Tuning a minibinder against an HxlR-type protein

The starting design is a 94-residue minibinder with four helices. It lays its second helix against the target, an HTH hxlR-type domain-containing protein from Myxococcales bacterium SG8_38_1, while loops and the other helices touch the surrounding surface. Every structure and every effect on binding described here is computed, not measured.

Target sequence: MHRRSECPIAYGLDLFGDRWSLLIVRDIALRGKHNYCEFETAGEGIATNILASRLKHLVGLRIVEKVRDPEHGSKRIYRLTQKGIDLLPVILEIIVWSAKHDPESPVSKAFLRRATRDRAGLLAEMSDAASRA

Starting binder sequence: SREERLDKIREELFEFLKHAVHEIHRHHRKHHHGGFRHITAQELLFMLNIMDPKNLERYFEHYFRHYHHHHHDVRRYERRFRRLARRFKRIFHH

The two are predicted to dock like this:
């Protein structure tokens, strides 16, 4: 695909504008999930074939990579690449925006205060946790 | 207030889950070479601060069920988790 739009927003939508891609990135980065079974049980209701297709898509885009499990050398797990880690600021903005507009949001007020008062520190923690995953 | 009660139950869940996950992971590393990655304290904090209580409950019910046959304490951890999760849901919805 060589052109839908030169708009940088359109570029992002082409890569992760579906319902599932950012939720998978979130699960790897913030929920300690690394294998197919864990993603399947995330409670978002993703169908099995869609999950498989989305993981393949994210690997092909080099947002996600399969690597050797450091605790189980014969097994492979999914991790974020640096390209994937660079999506964490995007995910944080979605969390903050959603918490502002959704009266039923589960996001704690302490987290939102941290995002306002120490955004750089919060992003550093999110990135560090994601790199260790 | 509701926010204060939510902060308190999140804190109680954090300390409990940090202990339970640490104990399960410590025993599992010694006797098991496959399976789940250790859930860090930072990941627990993120889950408690941003996850819907129902999804948090499902996540850890699955986690504890996975370890039922590896450690007798896991059933005790699951029972205590259910009590705390019910309190969290009740406070969150009121």
């Amino acid at each position: 695909m060589h052109r839908r739009s030169e708009c940088p927003i359109a570029y992002g939508l082409d890569l992760f504008g579906d319902r599932w891609s950012l939720l998978i990135v979130r699960d790897i980065a913030l929920r300690g999930k690394h294998n197919y079974c864990e993603f399947e049980t995330a409670g978002e209701g993703i169908a099995t074939n869609i999950l498989a297709s989305r993981l393949k898509h994210l690997v092909g885009l080099r947002i996600v990579e399969k690597v050797r499990d450091p605790e189980h050398g014969s097994k492979r797990i999914y991790r974020l690449t640096q390209k994937g880690i660079d999506l964490l600021p995007v995910i944080l903005e979605i969390i903050v925006w959603s918490a502002k507009h959704d009266p039923e949001s589960p996001v704690s007020k302490a987290f939102l205060r941290r995002a306002t008062r120490d955004r750089a520190g919060l992003l550093a923690e999110m990135s560090d946790a994601a790199s260790r995953a | 207030s509701r926010e204060e009660r939510l902060d308190k139950i999140r804190e109680e869940l954090f300390e409990f889950l940090k202990h339970a996950v640490h104990e399960i992971h410590r025993h599992h590393r010694k006797h098991h070479h496959g399976g789940f990655r250790h859930i860090t304290a930072q990941e627990l904090l993120f889950m408690l601060n941003i996850m819907d209580p129902k999804n948090l409950e499902r996540y850890f019910e699955h986690y504890f069920r996975h370890y039922h046959h590896h450690h007798h304490d896991v059933r005790r951890y699951e029972r205590r988790f259910r009590r705390l999760a019910r309190r969290f849901k009740r406070i969150f919805h009121h």

Target residues are always labelled as such, and all others belong to the binder. At the centre, F46 sits among target L30, F111, L122, E125 and M126, with I50 beside it on target F111. N49 hydrogen-bonds to target S108, and M47, M51 and Y59 gather around target R31. This design is the first baseline, and mutations carry forward only when they improve on the current baseline.

The first design is N49Q/D52W. N49 touches target S108 and F111, and D52 rests on target P106. For this pair, the model expects binding to fall. Q49 keeps the backbone-to-backbone hydrogen bond with target S108 but loses the other bond to it, and W52 only grazes target P106. The larger side chains may fit this target loop poorly.

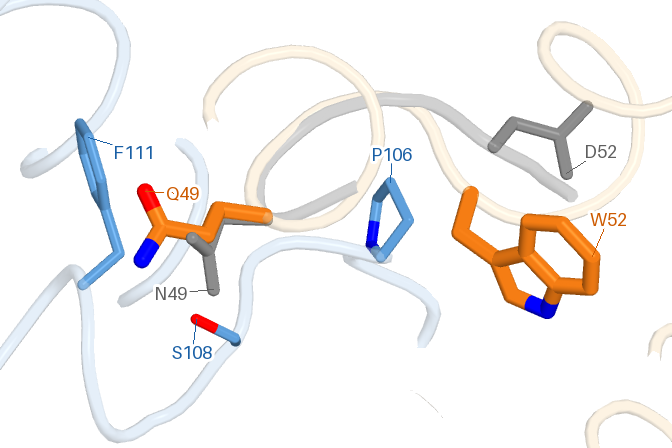
N49Q/D52W near target P106, S108 and F111, with old side chains gray, new ones orange and target residues blue. Here and below, any dashes link polar atoms that lie close in one sampled model; the text goes by what most predictions agree on, which may be fewer bonds.

E43Q/N49E changes E43, which only brushes target L30, G32, A129 and A133, and revisits the partner of target S108. Swap these in and the design ends up a stronger binder in the prediction, becoming the baseline. Q43 hydrogen-bonds to the backbone of target A29 and leans on target L30, while E49 keeps the bonds to target S108. An amide can donate a hydrogen bond to a backbone carbonyl where a carboxylate cannot, which may contribute, though neither mutation is tested alone.

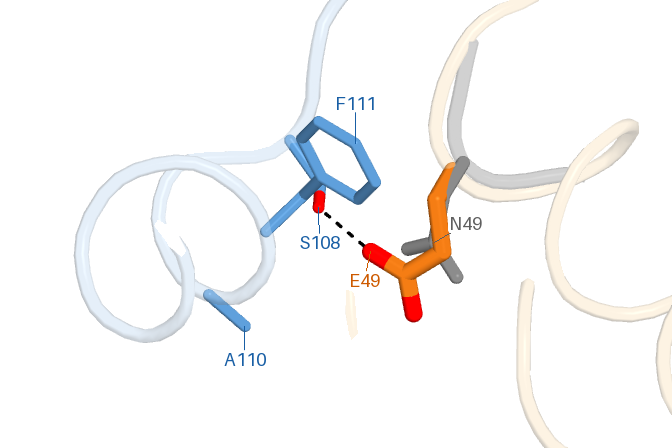
N49E beside target S108, A110 and F111.

In M51Q/D52W, the old residues lie against target R31 and P106 respectively. The predicted binding call is a large loss. Q51 adds a hydrogen bond to target R31 and W52 touches target P106, but R10 loses its bond to that proline's backbone. Both designs with W52 fare worse, suggesting that this spot does not welcome bulk.

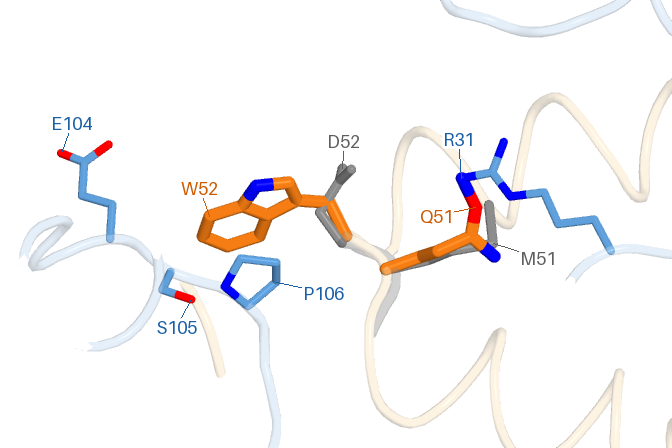
M51Q/D52W with target R31, E104, S105 and P106.

F36L/F46E/Y59R/F92L replaces four aromatics: F36 at target E38, the central F46, Y59 at target R31 and K33, and F92 at target P106. Relative to the baseline, it sharply lowers predicted affinity. The model cannot place the binder with confidence. Putting a charge into the largely hydrophobic site of F46 is a plausible cause, but the other mutations may share the blame.

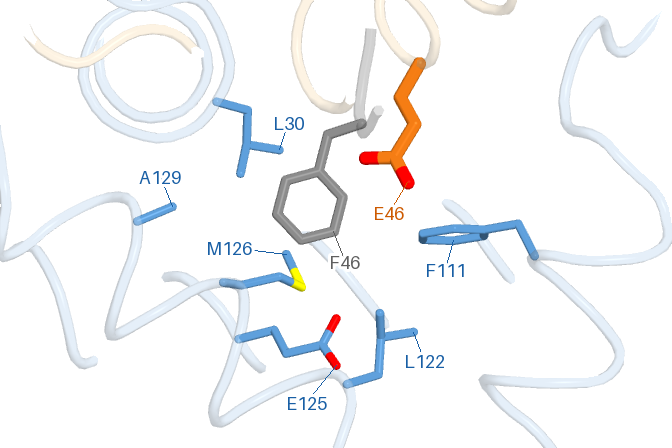
F46E laid onto the earlier design's pose, among target L30, F111, L122, E125, M126 and A129.

R37E/F46A alters the central ring again, along with R37, which forms salt bridges with target D69 and E71. Introduce these and you get a steep decline in modelled binding. A46 makes no lasting contact, and E37 only skims target G32. Alanine is probably too small to fill the site, and the reversed charge cannot pair with the target's acids.

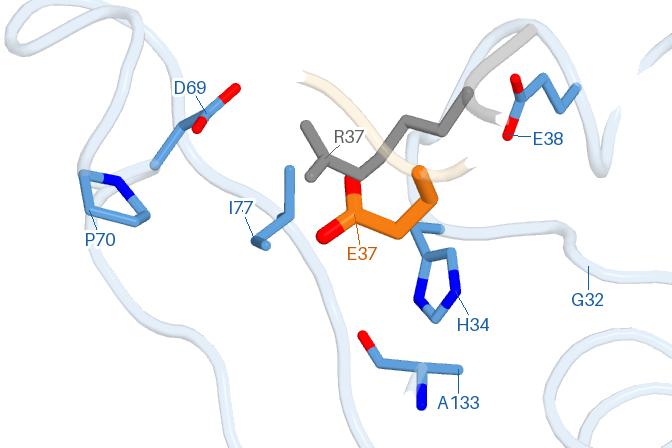
R37E near target G32, H34, E38, D69 and I77.

F36L/R37K makes milder changes to two loop residues whose backbones both bond to target E38. Here the model expects binding to hold, so the baseline stays. L36 has no stable partner and K37 hardly reaches target H34. The old contacts, salt bridges included, seem dispensable, which points toward F46A in the previous design, although lysine does not test a charge reversal.

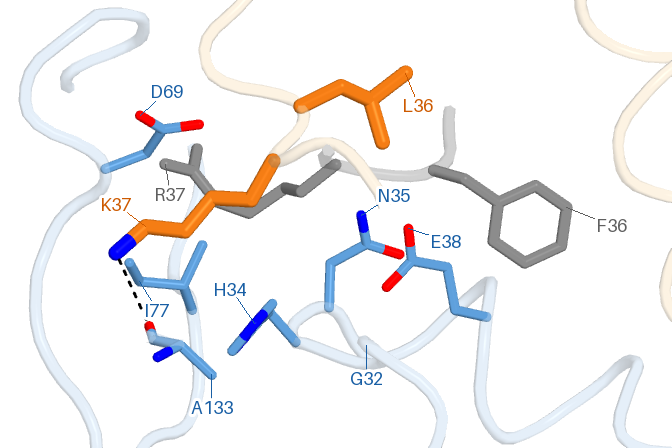
F36L/R37K near target H34, N35, E38 and D69.

G35L/L45R changes G35, whose backbone bonds to target N35, and L45, which has no regular contact with the target. With both swapped in, the design comes out a stronger predicted binder and becomes the baseline. L35 trades the hydrogen bond for contact with target E38, while R45 stays off the interface. The added leucine surface may help, but the contacts do not clearly explain the gain.

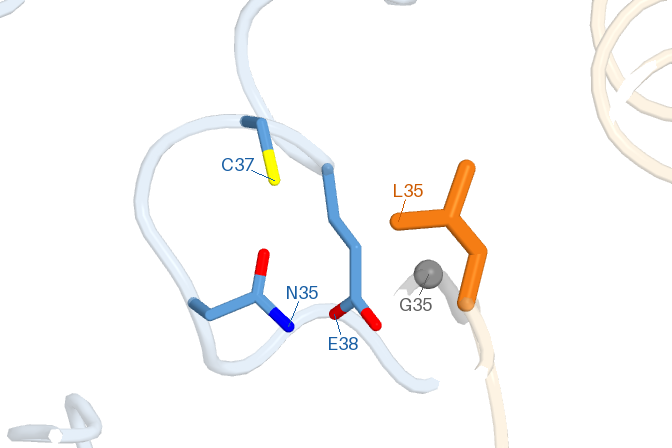
G35L beside target N35, C37 and E38.

In Q42Y/R58D, Q42 starts against target A129 and R58 just brushes target G43. The computed call on binding is a loss. Y42 spreads across target E125, M126 and A129, and D58 makes no stable contact. Meanwhile F46 gives up target L122 and E125 for target I95, so the tyrosine may be crowding the central ring.

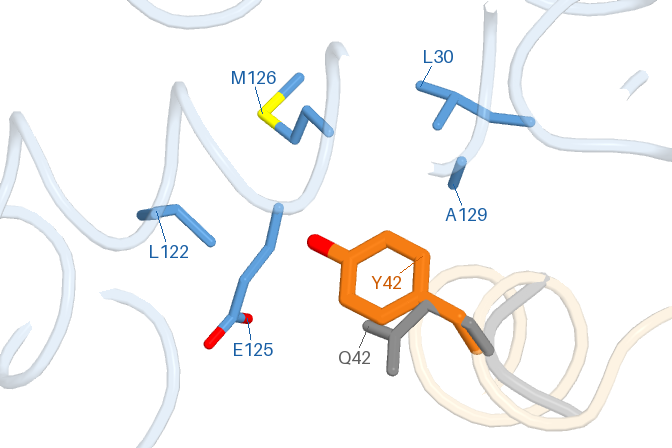
Q42Y among target L30, L122, E125, M126 and A129.

E49K/M51K puts lysines in place of the residues meeting target S108 and R31. Against the baseline, the pair greatly lowers expected affinity, and no reliable pose emerges. Repulsion is a reasonable guess, since target R31 is positive and target S108 is followed by a lysine.

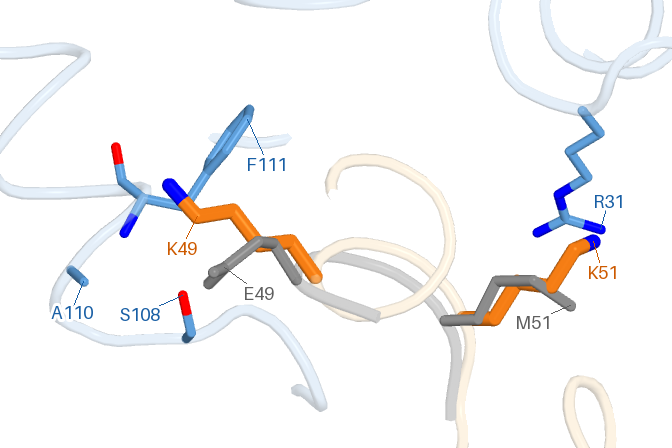
E49K/M51K laid onto the earlier design's pose, with target R31, S108, A110 and F111.

E3S/Q43R changes E3, which touches target K109 and pairs with target R113, and Q43, at target A29 and L30. Introducing them brings no real shift in predicted binding. R43 bonds to the backbones of target I28, A29, A129 and R132, while S3 keeps target K109 but loses the salt bridge. The effects may cancel, or the extra bonds may do little more than replace bonds to water.

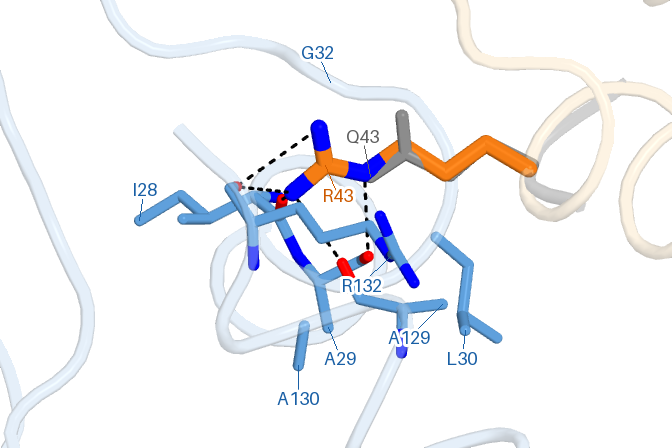
Q43R with target I28, A29, L30, G32, A129 and R132.

In H25Q/H38R/I50L/D52S, H25 starts off the interface, H38 grazes target H34 and E71, I50 touches target I95 and F111, and D52 touches target P106. For this set, the model expects binding to rise, and all four mutations enter the baseline. R38 forms salt bridges with target D69 and E71 and a backbone hydrogen bond with target G32, and R29 now also pairs with target E71. L50 adds target V107 to its contacts, S52 stays on target P106, and Q25 remains uninvolved. Better charge pairing and fuller hydrophobic packing are both plausible, and their shares cannot be separated.

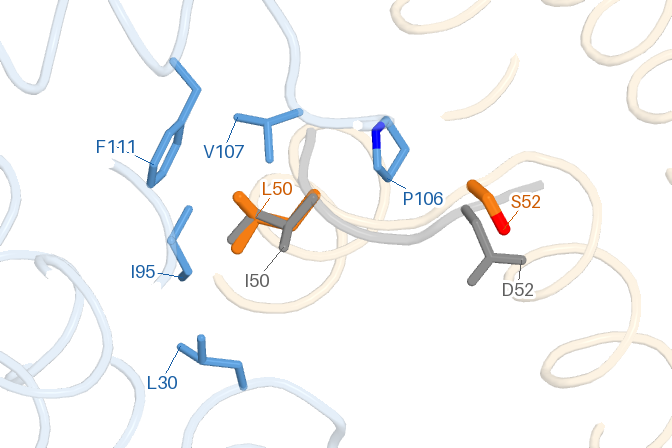
I50L/D52S among target L30, I95, P106, V107 and F111.

R10Y/M51E replaces R10, which bonds to the backbone of target P106 and touches target S108, and M51, on target R31. Swap them in and the binder ends up weaker in the model. E51 gains a salt bridge with target R31, but Y10 keeps only the contact with target S108. The new charge pair apparently does not make up for what is lost.

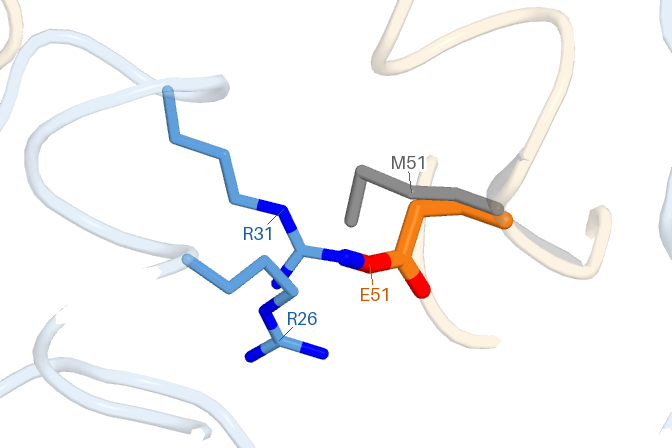
M51E near target R26 and R31.

H32K/R37G/E49D/M51P changes residues that respectively graze target H72, touch target K33 and E38, bond to target S108 and rest on target R31. The predicted binding call is a loss. K32 hardly touches target E71, G37 disengages, D49 keeps its bonds and P51 moves to target P106. R10 and R38 lose their bonds to the target's backbone, perhaps because glycine and proline reshape the binder's loops.

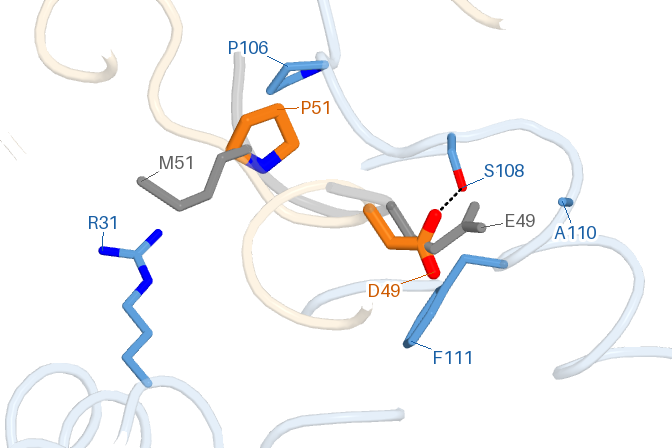
E49D/M51P with target R31, P106, S108 and F111.

In L35N/Q42T, L35 by now only skims target N35, E38 and E71, while Q42 bonds to target D128 and touches target A129. The pair keeps predicted affinity at about baseline. The binder's N35 hydrogen-bonds to target E71, and T42 lies against target E125 and A129. This may be an even trade of polar contacts.

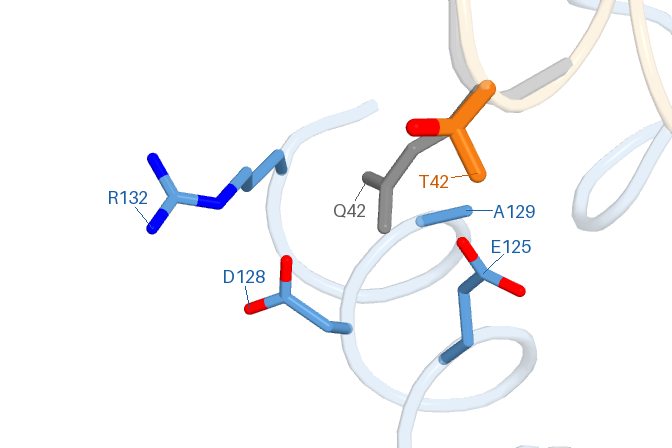
Q42T beside target E125, D128, A129 and R132.

M51E/Y59Q/H66Y/F92W alters M51 and Y59 at target R31, the uninvolved H66, and F92 at target P106. Introduce all four and modelled binding stays about where it is. E51 pairs with target R31, Q59 makes only glancing contacts, Y66 stays clear and W92 keeps target P106. New bonds from the binder's backbone to target H72 and N35 may offset the losses. R10 loses its hydrogen bond here too, so that bond alone does not seem decisive.

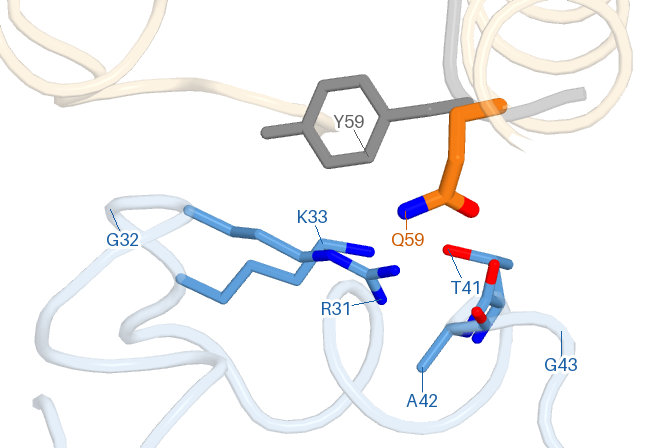
Y59Q near target R31, K33, T41 and A42.

R37L/L50R exchanges R37, against target K33 and E38, and L50, among target I95, V107 and F111. The model expects binding to fall steeply and finds no dependable pose. A charge forced into a hydrophobic patch makes L50R the likelier culprit, especially as R37K sheds contacts at no evident cost.

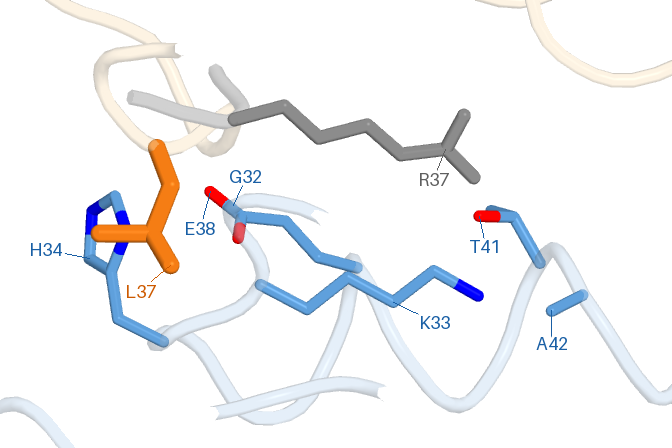
R37L laid onto the earlier design's pose, near target K33, H34, E38 and T41.

R29K/H32T/Q42K/Q43W changes R29, paired with target E71, H32, just reaching target H72, and the glutamines bonded to target D128 and A29. With these swapped in, the design ends up a much weaker predicted binder. K42 forms a salt bridge with target D128, and W43 bonds to the backbones of target A29 and A129. T32 changes little, but K29 disengages and R38 loses its bond to target G32. The tryptophan, now against target G32, may be displacing the binder's loop.

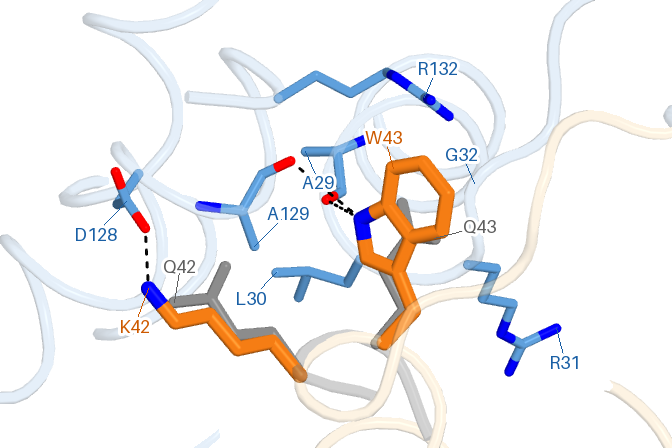
Q42K/Q43W with target A29, L30, G32, D128, A129 and R132.

R10V/Y59I removes the residues that hydrogen-bond to the backbones of target P106 and R31. The computed binding call is a large loss. V10 has no lasting contact, I59 touches target A42 instead, and the whole binder shifts. Neither new side chain can hydrogen-bond, and releasing both points together may let the binder slip.

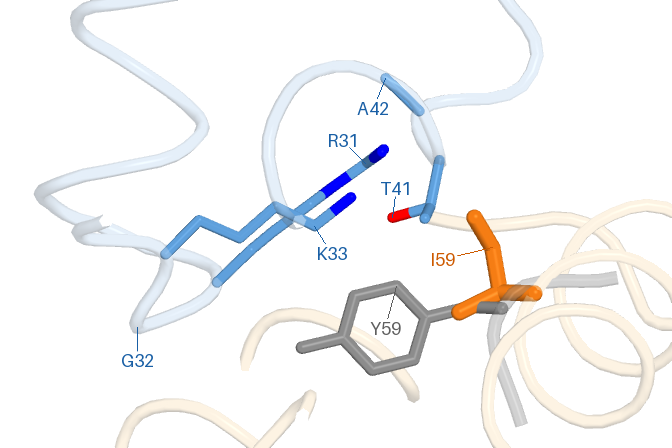
Y59I near target R31, K33, T41 and A42.

R10E/F36H reverses the charge next to target P106 and S108 and replaces the ring resting on target E38. Compared with the baseline, it lowers predicted affinity. E10 only brushes target S108 and H36 loses contact, although R37 and E49 gain salt bridges with target E38 and R114. Since position 36 tolerates leucine in an earlier design, losing R10 is the likelier cause.

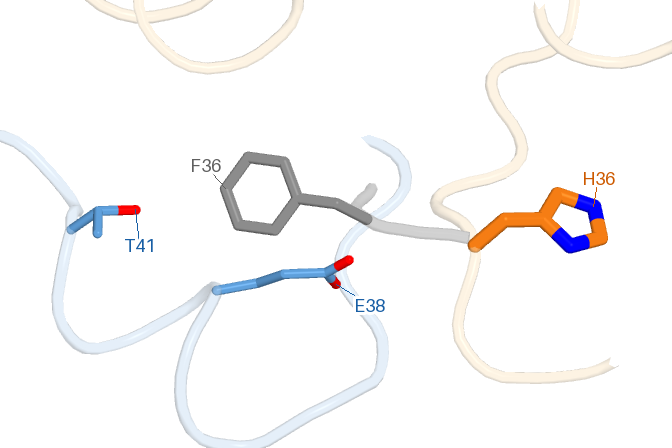
F36H beside target E38 and T41.

The best design overall combines E43Q/N49E, G35L/L45R and H25Q/H38R/I50L/D52S. It is predicted to bind far better than the start, with a confidently modelled interface.

Final binder sequence: SREERLDKIREELFEFLKHAVHEIQRHHRKHHHGLFRRITAQQLRFMLELMSPKNLERYFEHYFRHYHHHHHDVRRYERRFRRLARRFKRIFHH

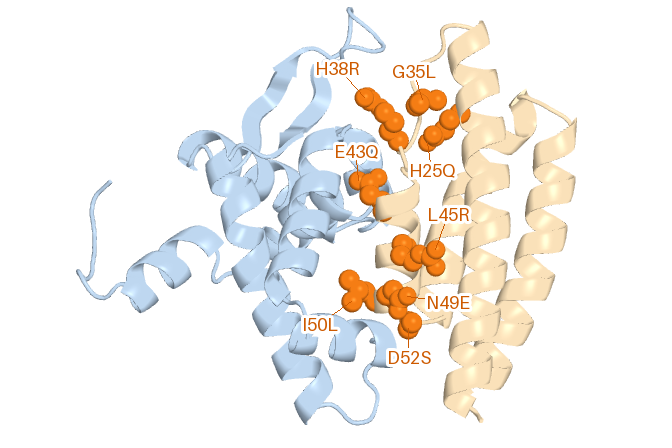
The whole final complex, with the target pale blue, the binder pale orange and side chains that differ from the start as orange spheres.

Against this target, the predictions favor a hydrophobic centre, with phenylalanine at binder position 46 against target L30, F111, L122 and M126, and leucine at 50 against target I95, V107 and F111. Around it they favor a hydrogen-bond donor such as glutamine at 43, glutamate at 49 bonded to target S108, a small residue at 52, and arginines at 29 and 38 facing the acidic loop around target E71. R10 at target P106 looks worth keeping, as do M51 and Y59 at target R31, while positions 35 and 36 appear more forgiving.

The predictions disfavor designs that shrink or charge position 46, charge 50, put lysines at 49 and 51, replace R10, or add bulky aromatics at 42, 43 or 52. Each of these is inferred from mutations made in combination. Extra salt bridges and hydrogen bonds often bring no predicted gain when other contacts give way.